# A nanobody against a formylmethanofuran dehydrogenase subunit E domain

The surface this nanobody covers is a patch of helices with adjoining loops and a short strand, where charged side chains lie among hydrophobic ones. It belongs to the formylmethanofuran dehydrogenase subunit E domain-containing protein of Alphaproteobacteria. All structures here are computer models, and every effect on binding is predicted from them, not measured.

Target sequence: MIFSPYARVGRDLPAVLLMLSVFVLPGGARAQTTTPQEWIEIGTRAHGGFGALIPIGIRIGLDALQRLKTSPRGVIVRYRSGETAPCPCVADGIMVATQASPGQGTLKVLDEKAGQGLLLDVEIEDRKTGATLRYRVASRWLPQVVTWNKTLDPLGRYQAVMAADALFEVAGP

Starting nanobody: QLQLVESGGGLVQAGGSMRLSCAASRNIGFLSVGWHRQAPGKQRELVAKIVYDVTVYADSVKGRFTISRDNTKNTVYLQMNSLKVEDTAVYYCAAKDPSDTEYYWGQGTQVTVSS

Predicted complex (target, then binder):
């Protein structure tokens, strides 16, 4: 049976639905959480590529929402780029994760630079409480970022960044 | 303070399966949580960890062991299949803030794989 009579609109989906019943897994969190592939798609569309700086921003943004016990659109981001940073590109990853954005006036890349030896220095503030986290990533990570970009595909970059130990320092609130 | 309590260890024949559980006393959120093991006379080594939505395995266990967690129960699991005598060790649940270097450790559970 090359073409199933089950292909008609709305038809024999009961059997297909049973085979696809994994849509609602016991760990419902999978269906409710953004997958690595979804982060890659969103980050790529927002930034125009998925170098390792983007998942660094995604990770910082997710960490901030969890520590502040808040949700997307719940924070203000003030980003300082390091003088040796190739770009303030981590800010786009933070935007993707937090939904803080220039258009909403909740994300700003400041003219002020991060201090010596830093790739970035970013404040993430809870909009309701004013509680503020401060994240710093050392510029010593740049060679590792370059290596990840050369040797890994986007999924590999995401995985390496999310699992990296001591990637950032965080202070506050 | 975070307390971790392991369970599920014991004696199993080579080729068998076993599931370890680790109950946390608080929300484990975005903590790095995982399992380490220490065989007699060896240093403690990473077996598996889960951080955010990423899992990491030691090469010696890839394809045989699966780590998972249930955040609604504050519990981390290690499913161990195709067990080998070399897997015999005390297994420790571990958790840390991924920005830190210091772990919270459980008390350990013995896994013994007999030939």
């Amino acid at each position: 049976m090359i073409f199933s009579p089950y292909a008609r609109v709305g038809r024999d989906l009961p059997a297909v639905l049973l085979m696809l019943s994994v849509f609602v897994l016991p760990g419902g969190a999978r269906a409710q959480t953004t997958t690595p592939q979804e982060w890659i798609e969103i980050g790529t569309r927002a930034h125009g590529g998925f170098g390792a700086l983007i998942p660094i921003g995604i990770r910082i943004g997710l960490d901030a929402l969890q520590r502040l016990k808040t949700s997307p659109r719940g924070v203000i981001v003030r980003y300082r780029s390091g003088e040796t940073a190739p770009c303030p590109c981590v800010a786009d990853g933070i935007m993707v994760a937090t939904q803080a954005s220039p258009g909403q006036g909740t994300l700003k890349v400041l003219d002020e630079k991060a201090g010596q030896g830093l790739l970035l220095d970013v404040e993430i503030e809870d909009r309701k409480t004013g509680a503020t986290l401060r994240y710093r990533v050392a510029s010593r990570w740049l060679p590792q970022v370059v290596t990840w970009n050369k040797t890994l595909d986007p999924l590999g970059r995401y995985q390496a960044v999310m699992a990296a130990d001591a990637l950032f320092e965080v202070a506050g609130p | 303070q975070l307390q971790l309590v392991e369970s599920g260890g014991g004696l199993v024949q080579a080729g068998g399966s076993m599931r370890l559980s680790c109950a946390a006393s608080r929300n484990i959120g975005f903590l790095s949580v995982g399992w380490h093991r220490q065989a007699p006379g060896k240093q403690r080594e990473l077996v598996a960890k889960i951080v955010y939505d990423v899992t990491v395995y030691a090469d010696s266990v890839k394809g045989r062991f699966t780590i998972s967690r249930d955040n609604t129960k504050n519990t981390v699991y290690l499913q161990m299949n195709s067990l080998k005598v070399e897997d015999t060790a005390v297994y420790y649940c571990a958790a840390k803030d991924p920005s830190d270097t210091e772990y919270y450790w459980g008390q350990g559970t013995q896994v013994t794989v007999s030939s």

Numbering is sequential along each chain, not by an antibody scheme. Swaps are always in the binder, and each candidate is built from and compared with the working design, the best so far.

## The CDR loops over the target's helices

What does D53Q, in CDR2, do?

Result: Predicted affinity is far lower. Binder Asp53 rests against target Pro36 and Tyr158 and hydrogen-bonds to the tyrosine, whereas the glutamine version finds no reliable placement. The extra length or lost charge may be responsible.

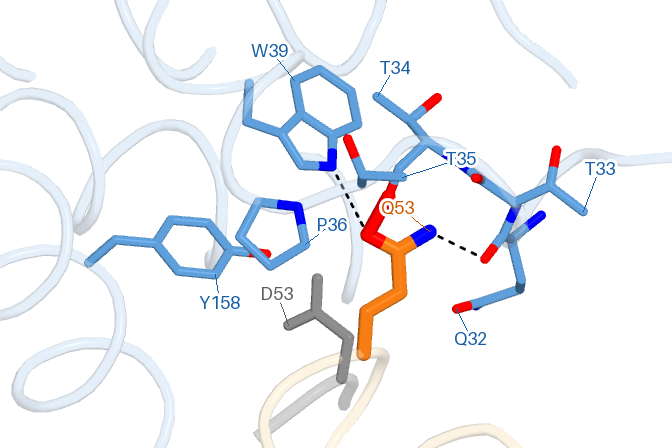
D53Q, with the old side chain gray, the new one orange, and target residues including Pro36, Trp39 and Tyr158 blue. Throughout, dashed lines are the polar contacts of just the one model drawn; the description keeps to bonds found in a majority of the models.

How does F30Y+L31M+D100G, spanning CDR1 and CDR3, fare?

Result: The modelled interface improves, and this becomes the working design. Binder Phe30 meets only target Gln66, while Tyr30 also reaches Asp63 and Arg67, a polar patch that plausibly suits its hydroxyl. Binder positions 31 and 100 make no lasting contact before or after.

Nearby, binder Val51 moves from target Ala163 to Met162. Binder Tyr52 trades target Arg59 for Leu62, and its hydrogen bond shifts to the Asp63 backbone. No single swap can take the credit.

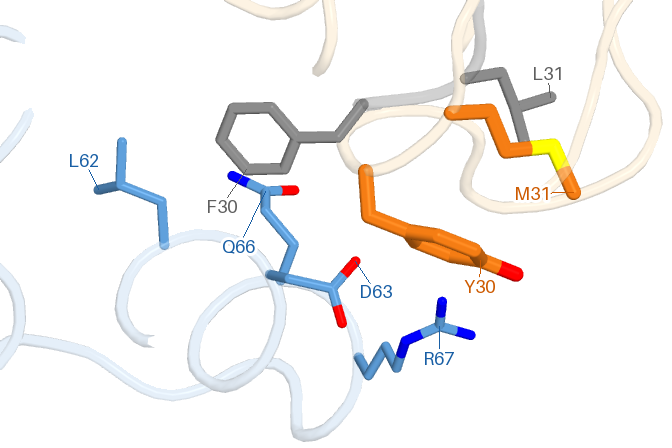
F30Y+L31M, with target Leu62, Asp63, Gln66 and Arg67.

What follows from Y30F+D53F+G100S?

Result: This candidate is far less likely to bind, by the model, and has no dependable pose. It removes the binder's Tyr30 hydroxyl and the Asp53 group that bonds to target Tyr158. Either loss could matter.

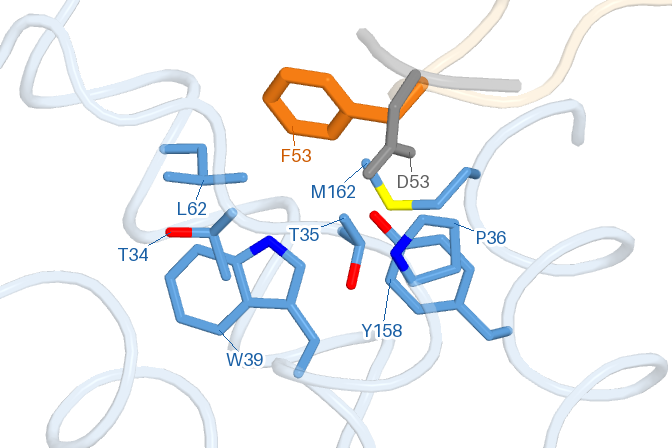
D53F laid onto the earlier pose, near target Pro36, Trp39 and Tyr158.

And V51T+Y52D+D97Y?

Result: The swaps are expected to reduce affinity sharply, and no convincing complex forms. Binder Asp97 normally makes a salt bridge with target Arg67, which tyrosine cannot. The binder's Tyr52 ring, lying on target Leu62 and Met162, also gives way to an acid that target Asp63 might repel.

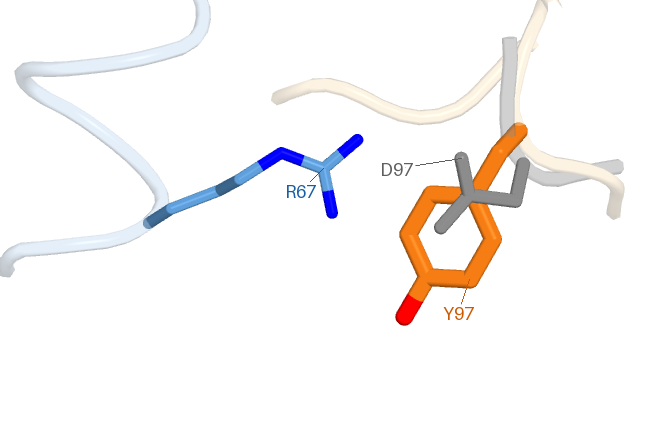
D97Y laid onto the earlier pose, beside target Arg67.

Does K49R, in CDR2, change anything?

Result: Predicted affinity is about the same, so the lysine stays. In the working design, binder Lys49 only grazes target Ala163 and Asp165. Arginine hydrogen-bonds to the backbone of that alanine, but the added bond brings no evident gain.

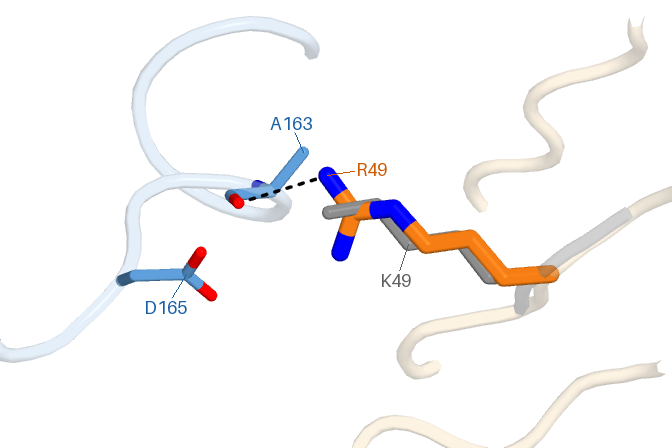
K49R beside target Ala163 and Asp165.

What happens with G29A+V51T+D97L?

Result: The modelled interface deteriorates badly, leaving the binder's position uncertain. Beforehand, binder Gly29 brushes target Gln66, and binder Val51 leans on target Met162. Threonine adds polarity at that hydrophobic contact, and leucine cannot keep the salt bridge to target Arg67. Positions 51 and 97 again change together, so their effects cannot be separated.

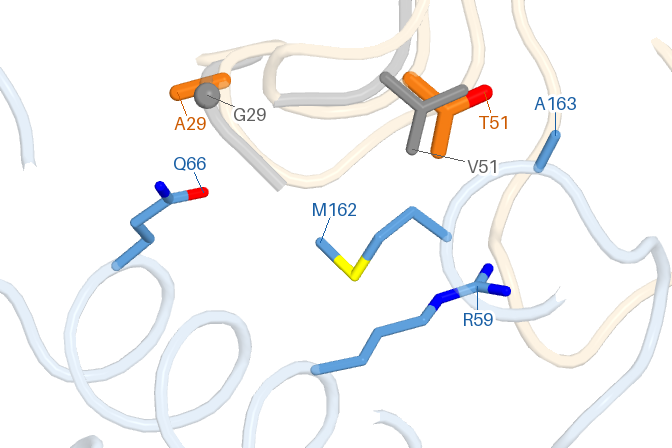
G29A+V51T, with target Gln66, Met162 and Ala163.

## The strand edge and neighbouring helices

How does the CDR3 swap S99F turn out?

Result: By the model, binding is far less likely. Binder Ser99 lightly touches target Phe168, Glu169 and Val170, and with phenylalanine no trustworthy pose emerges. Despite its hydrophobic neighbours, this spot may lack room for a ring.

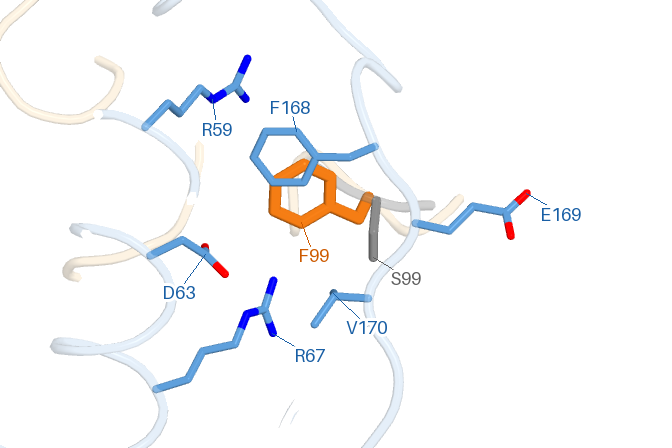
S99F near target Arg67, Phe168, Glu169 and Val170.

What comes of Y30G+V51N+Y52R?

Result: Predicted affinity is much lower, with no settled arrangement. The binder loses both rings that cover the target helix from Leu62 to Arg67. It also offers polar or charged side chains where target Met162 probably prefers hydrophobic ones.

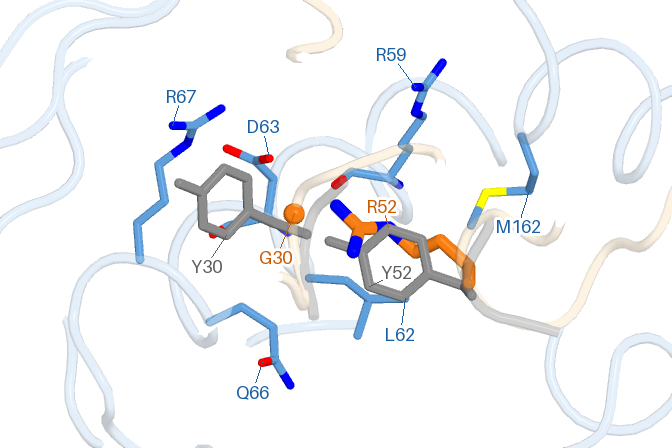
Y30G+Y52R laid onto the earlier pose, with target Leu62, Asp63, Gln66 and Met162.

Where does Y30T+P98N+S99T lead?

Result: The combination is expected to reduce affinity. Binder Thr30 keeps target Asp63 and Gln66 but misses Arg67. Binder Asn98 hydrogen-bonds to target Asp63, giving up the backbone-to-backbone bond that proline makes with target Ala166. Both new CDR3 residues touch target Phe168, and binder Val51 and Tyr52 regain their starting contacts. The new interactions apparently do not repay those lost.

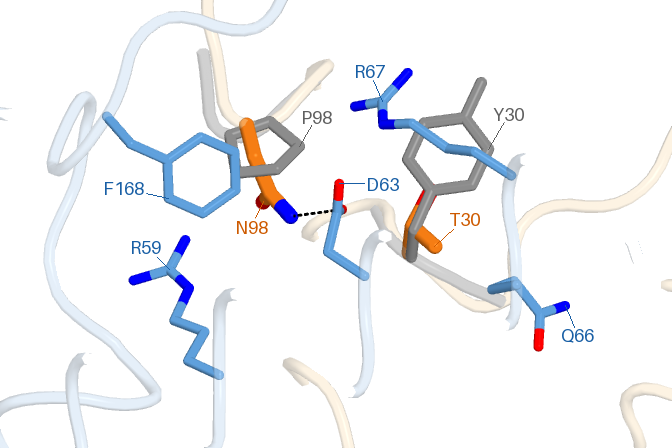
Y30T+P98N, with target Asp63, Gln66, Arg67 and Phe168.

## CDR2 and its surroundings

What is the effect of Y30E+D53G+V54Y?

Result: The modelled interface deteriorates severely, and the binder cannot be placed with confidence. Its Val54 normally nestles against target Tyr158, Gln159 and Met162, where tyrosine may be too bulky. Glycine removes the side chain that bonds to target Tyr158, and glutamate could bring negative charge near target Asp63.

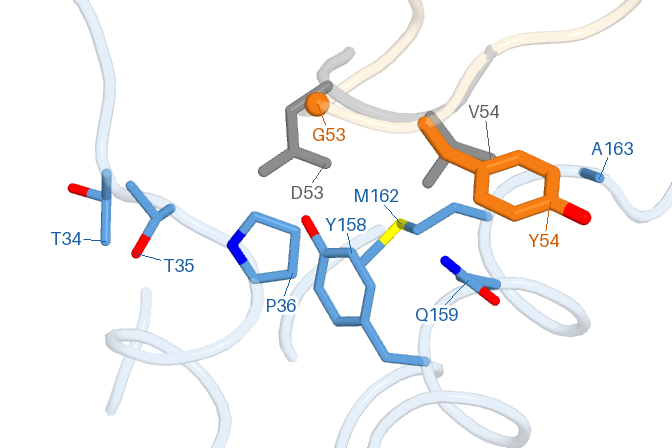
D53G+V54Y, with target Pro36, Tyr158, Gln159 and Met162.

What about D53Y alone?

Result: The nanobody is much less likely to bind, by the model, and no clear pose appears. Tyrosine can form hydrogen bonds, but like glutamine it does not substitute for binder Asp53. The space by target Pro36 and Tyr158 seems to suit a short polar side chain.

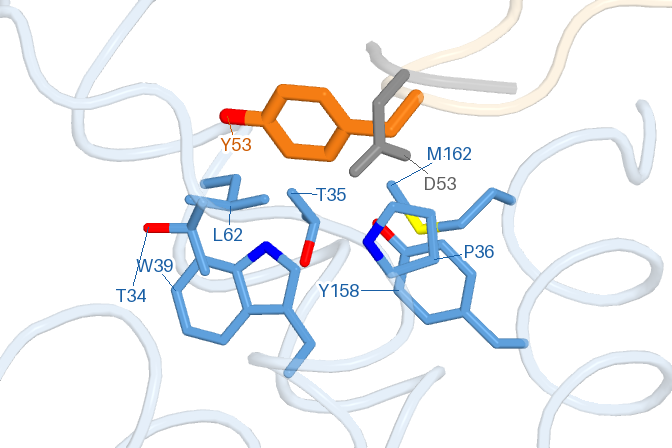
D53Y laid onto the earlier pose, among target Pro36, Trp39 and Tyr158.

How does Y52F compare?

Result: Predicted affinity is higher, and the swap joins the working design. Binder Phe52 loses the hydrogen bond to the target's Asp63 backbone, but keeps Leu62 and Met162 and adds Gln66. The ring appears to be the useful part, and the hydroxyl may cost more to strip of water than its bond returns.

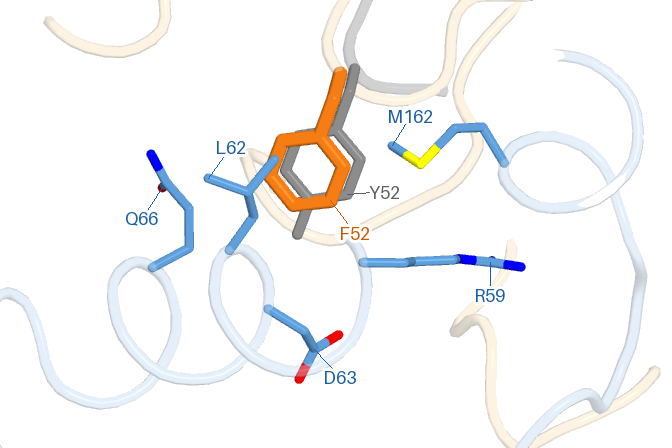
Y52F among target Leu62, Asp63, Gln66 and Met162.

## The CDR1 and CDR3 flanks

What does Y30W+F52H+S99L bring?

Result: It is expected to reduce affinity greatly, and yields no credible complex. Histidine is more polar than the binder ring it replaces on target Leu62 and Met162. Tryptophan may crowd the target helix around Gln66, while leucine adds bulk where binder Ser99 now sits against target Phe168 and Glu169.

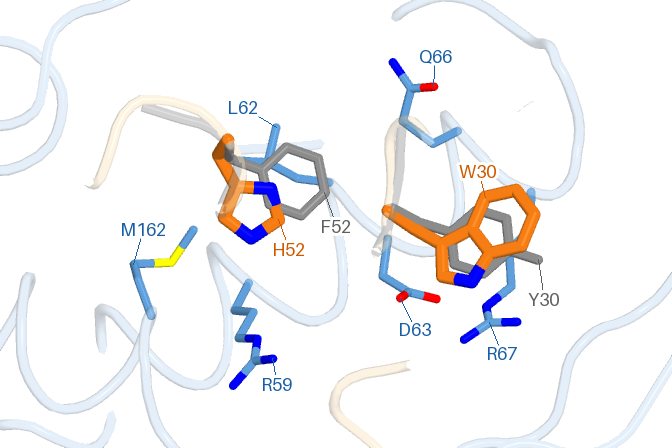
Y30W+F52H laid onto the earlier pose, with target Leu62, Gln66, Arg67 and Met162.

How does the design respond to G29K+F52Y+S99A?

Result: The modelled interface deteriorates sharply, and the pose shifts. Binder positions 29 and 52 both lose target Gln66, and binder Ala99 keeps target Phe168 but not Glu169. Binder Tyr30 leaves target Asp63, while binder Asn27 and Pro98 lose their hydrogen bonds to the target backbone at Gln66 and Ala166. Restoring tyrosine undoes a predicted gain, and replacing the flexible glycine may also reshape CDR1.

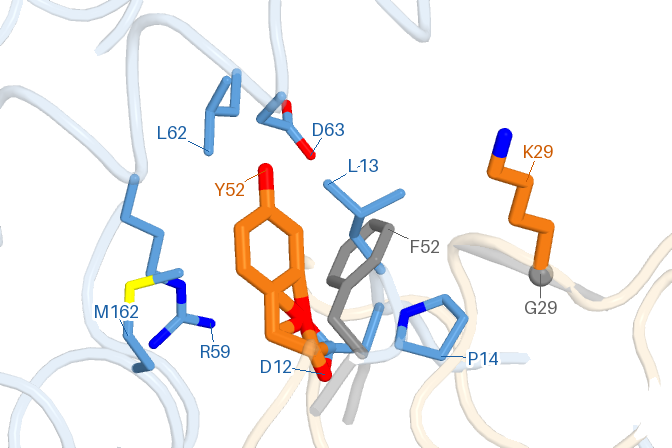
G29K+F52Y, with the old binder laid onto the new pose, near target Leu62, Asp63 and Met162.

What happens with D53N+P98L+S99K?

Result: Predicted affinity is lower. Binder Asn53, similar in size to aspartate, keeps target Pro36 and the Tyr158 hydrogen bond, and adds a bond to the Thr34 backbone. Binder Leu98 retains the backbone bond to target Ala166 but exchanges Phe168 for Arg59 and Ala163. Binder Lys99 moves from target Phe168 and Glu169 to Val170 and comes close to Arg67. Repulsion between those positive charges is a plausible cause, though not an isolated one.

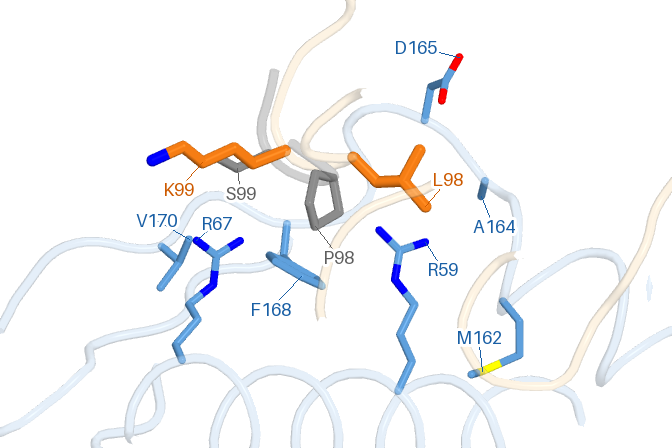
P98L+S99K, with target Arg59, Arg67, Phe168 and Val170.

## The whole interface

The best design carries F30Y+L31M+Y52F+D100G. Its predicted affinity is far higher than the starting nanobody's, though confidence in its modelled interface is moderate.

Final sequence: QLQLVESGGGLVQAGGSMRLSCAASRNIGYMSVGWHRQAPGKQRELVAKIVFDVTVYADSVKGRFTISRDNTKNTVYLQMNSLKVEDTAVYYCAAKDPSGTEYYWGQGTQVTVSS

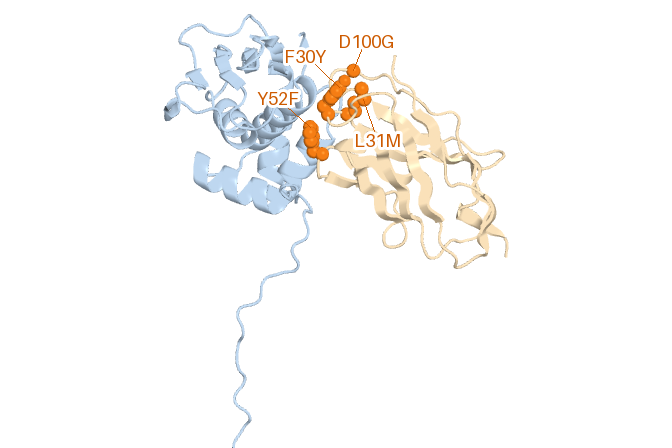
The final complex, with the target pale blue, the binder pale orange and the changed side chains as orange spheres.

The predictions favor a CDR2 that covers the target's hydrophobic patch. Binder Phe52 lies on target Leu62, Gln66 and Met162, and the compact binder residues Val51 and Val54 meet the same methionine. Binder position 53 does best with a short hydrogen-bonding side chain, aspartate, facing target Tyr158.

On the flanks, the favored design sets binder Tyr30 against target Asp63, Gln66 and Arg67. Salt bridges join binder Lys96 to target Asp165 and binder Asp97 to target Arg67. Binder Asn27 and Pro98 bond to the target's backbone, and the binder's small Ser99 fits beside the strand.

Single swaps in the binder argue most clearly against longer or aromatic side chains at 53 and a large ring at 99. Less certainly, because the swaps come in combination, the predictions disfavor polar residues at 51 and 52, losing the acid at 97, and positive charge at 99.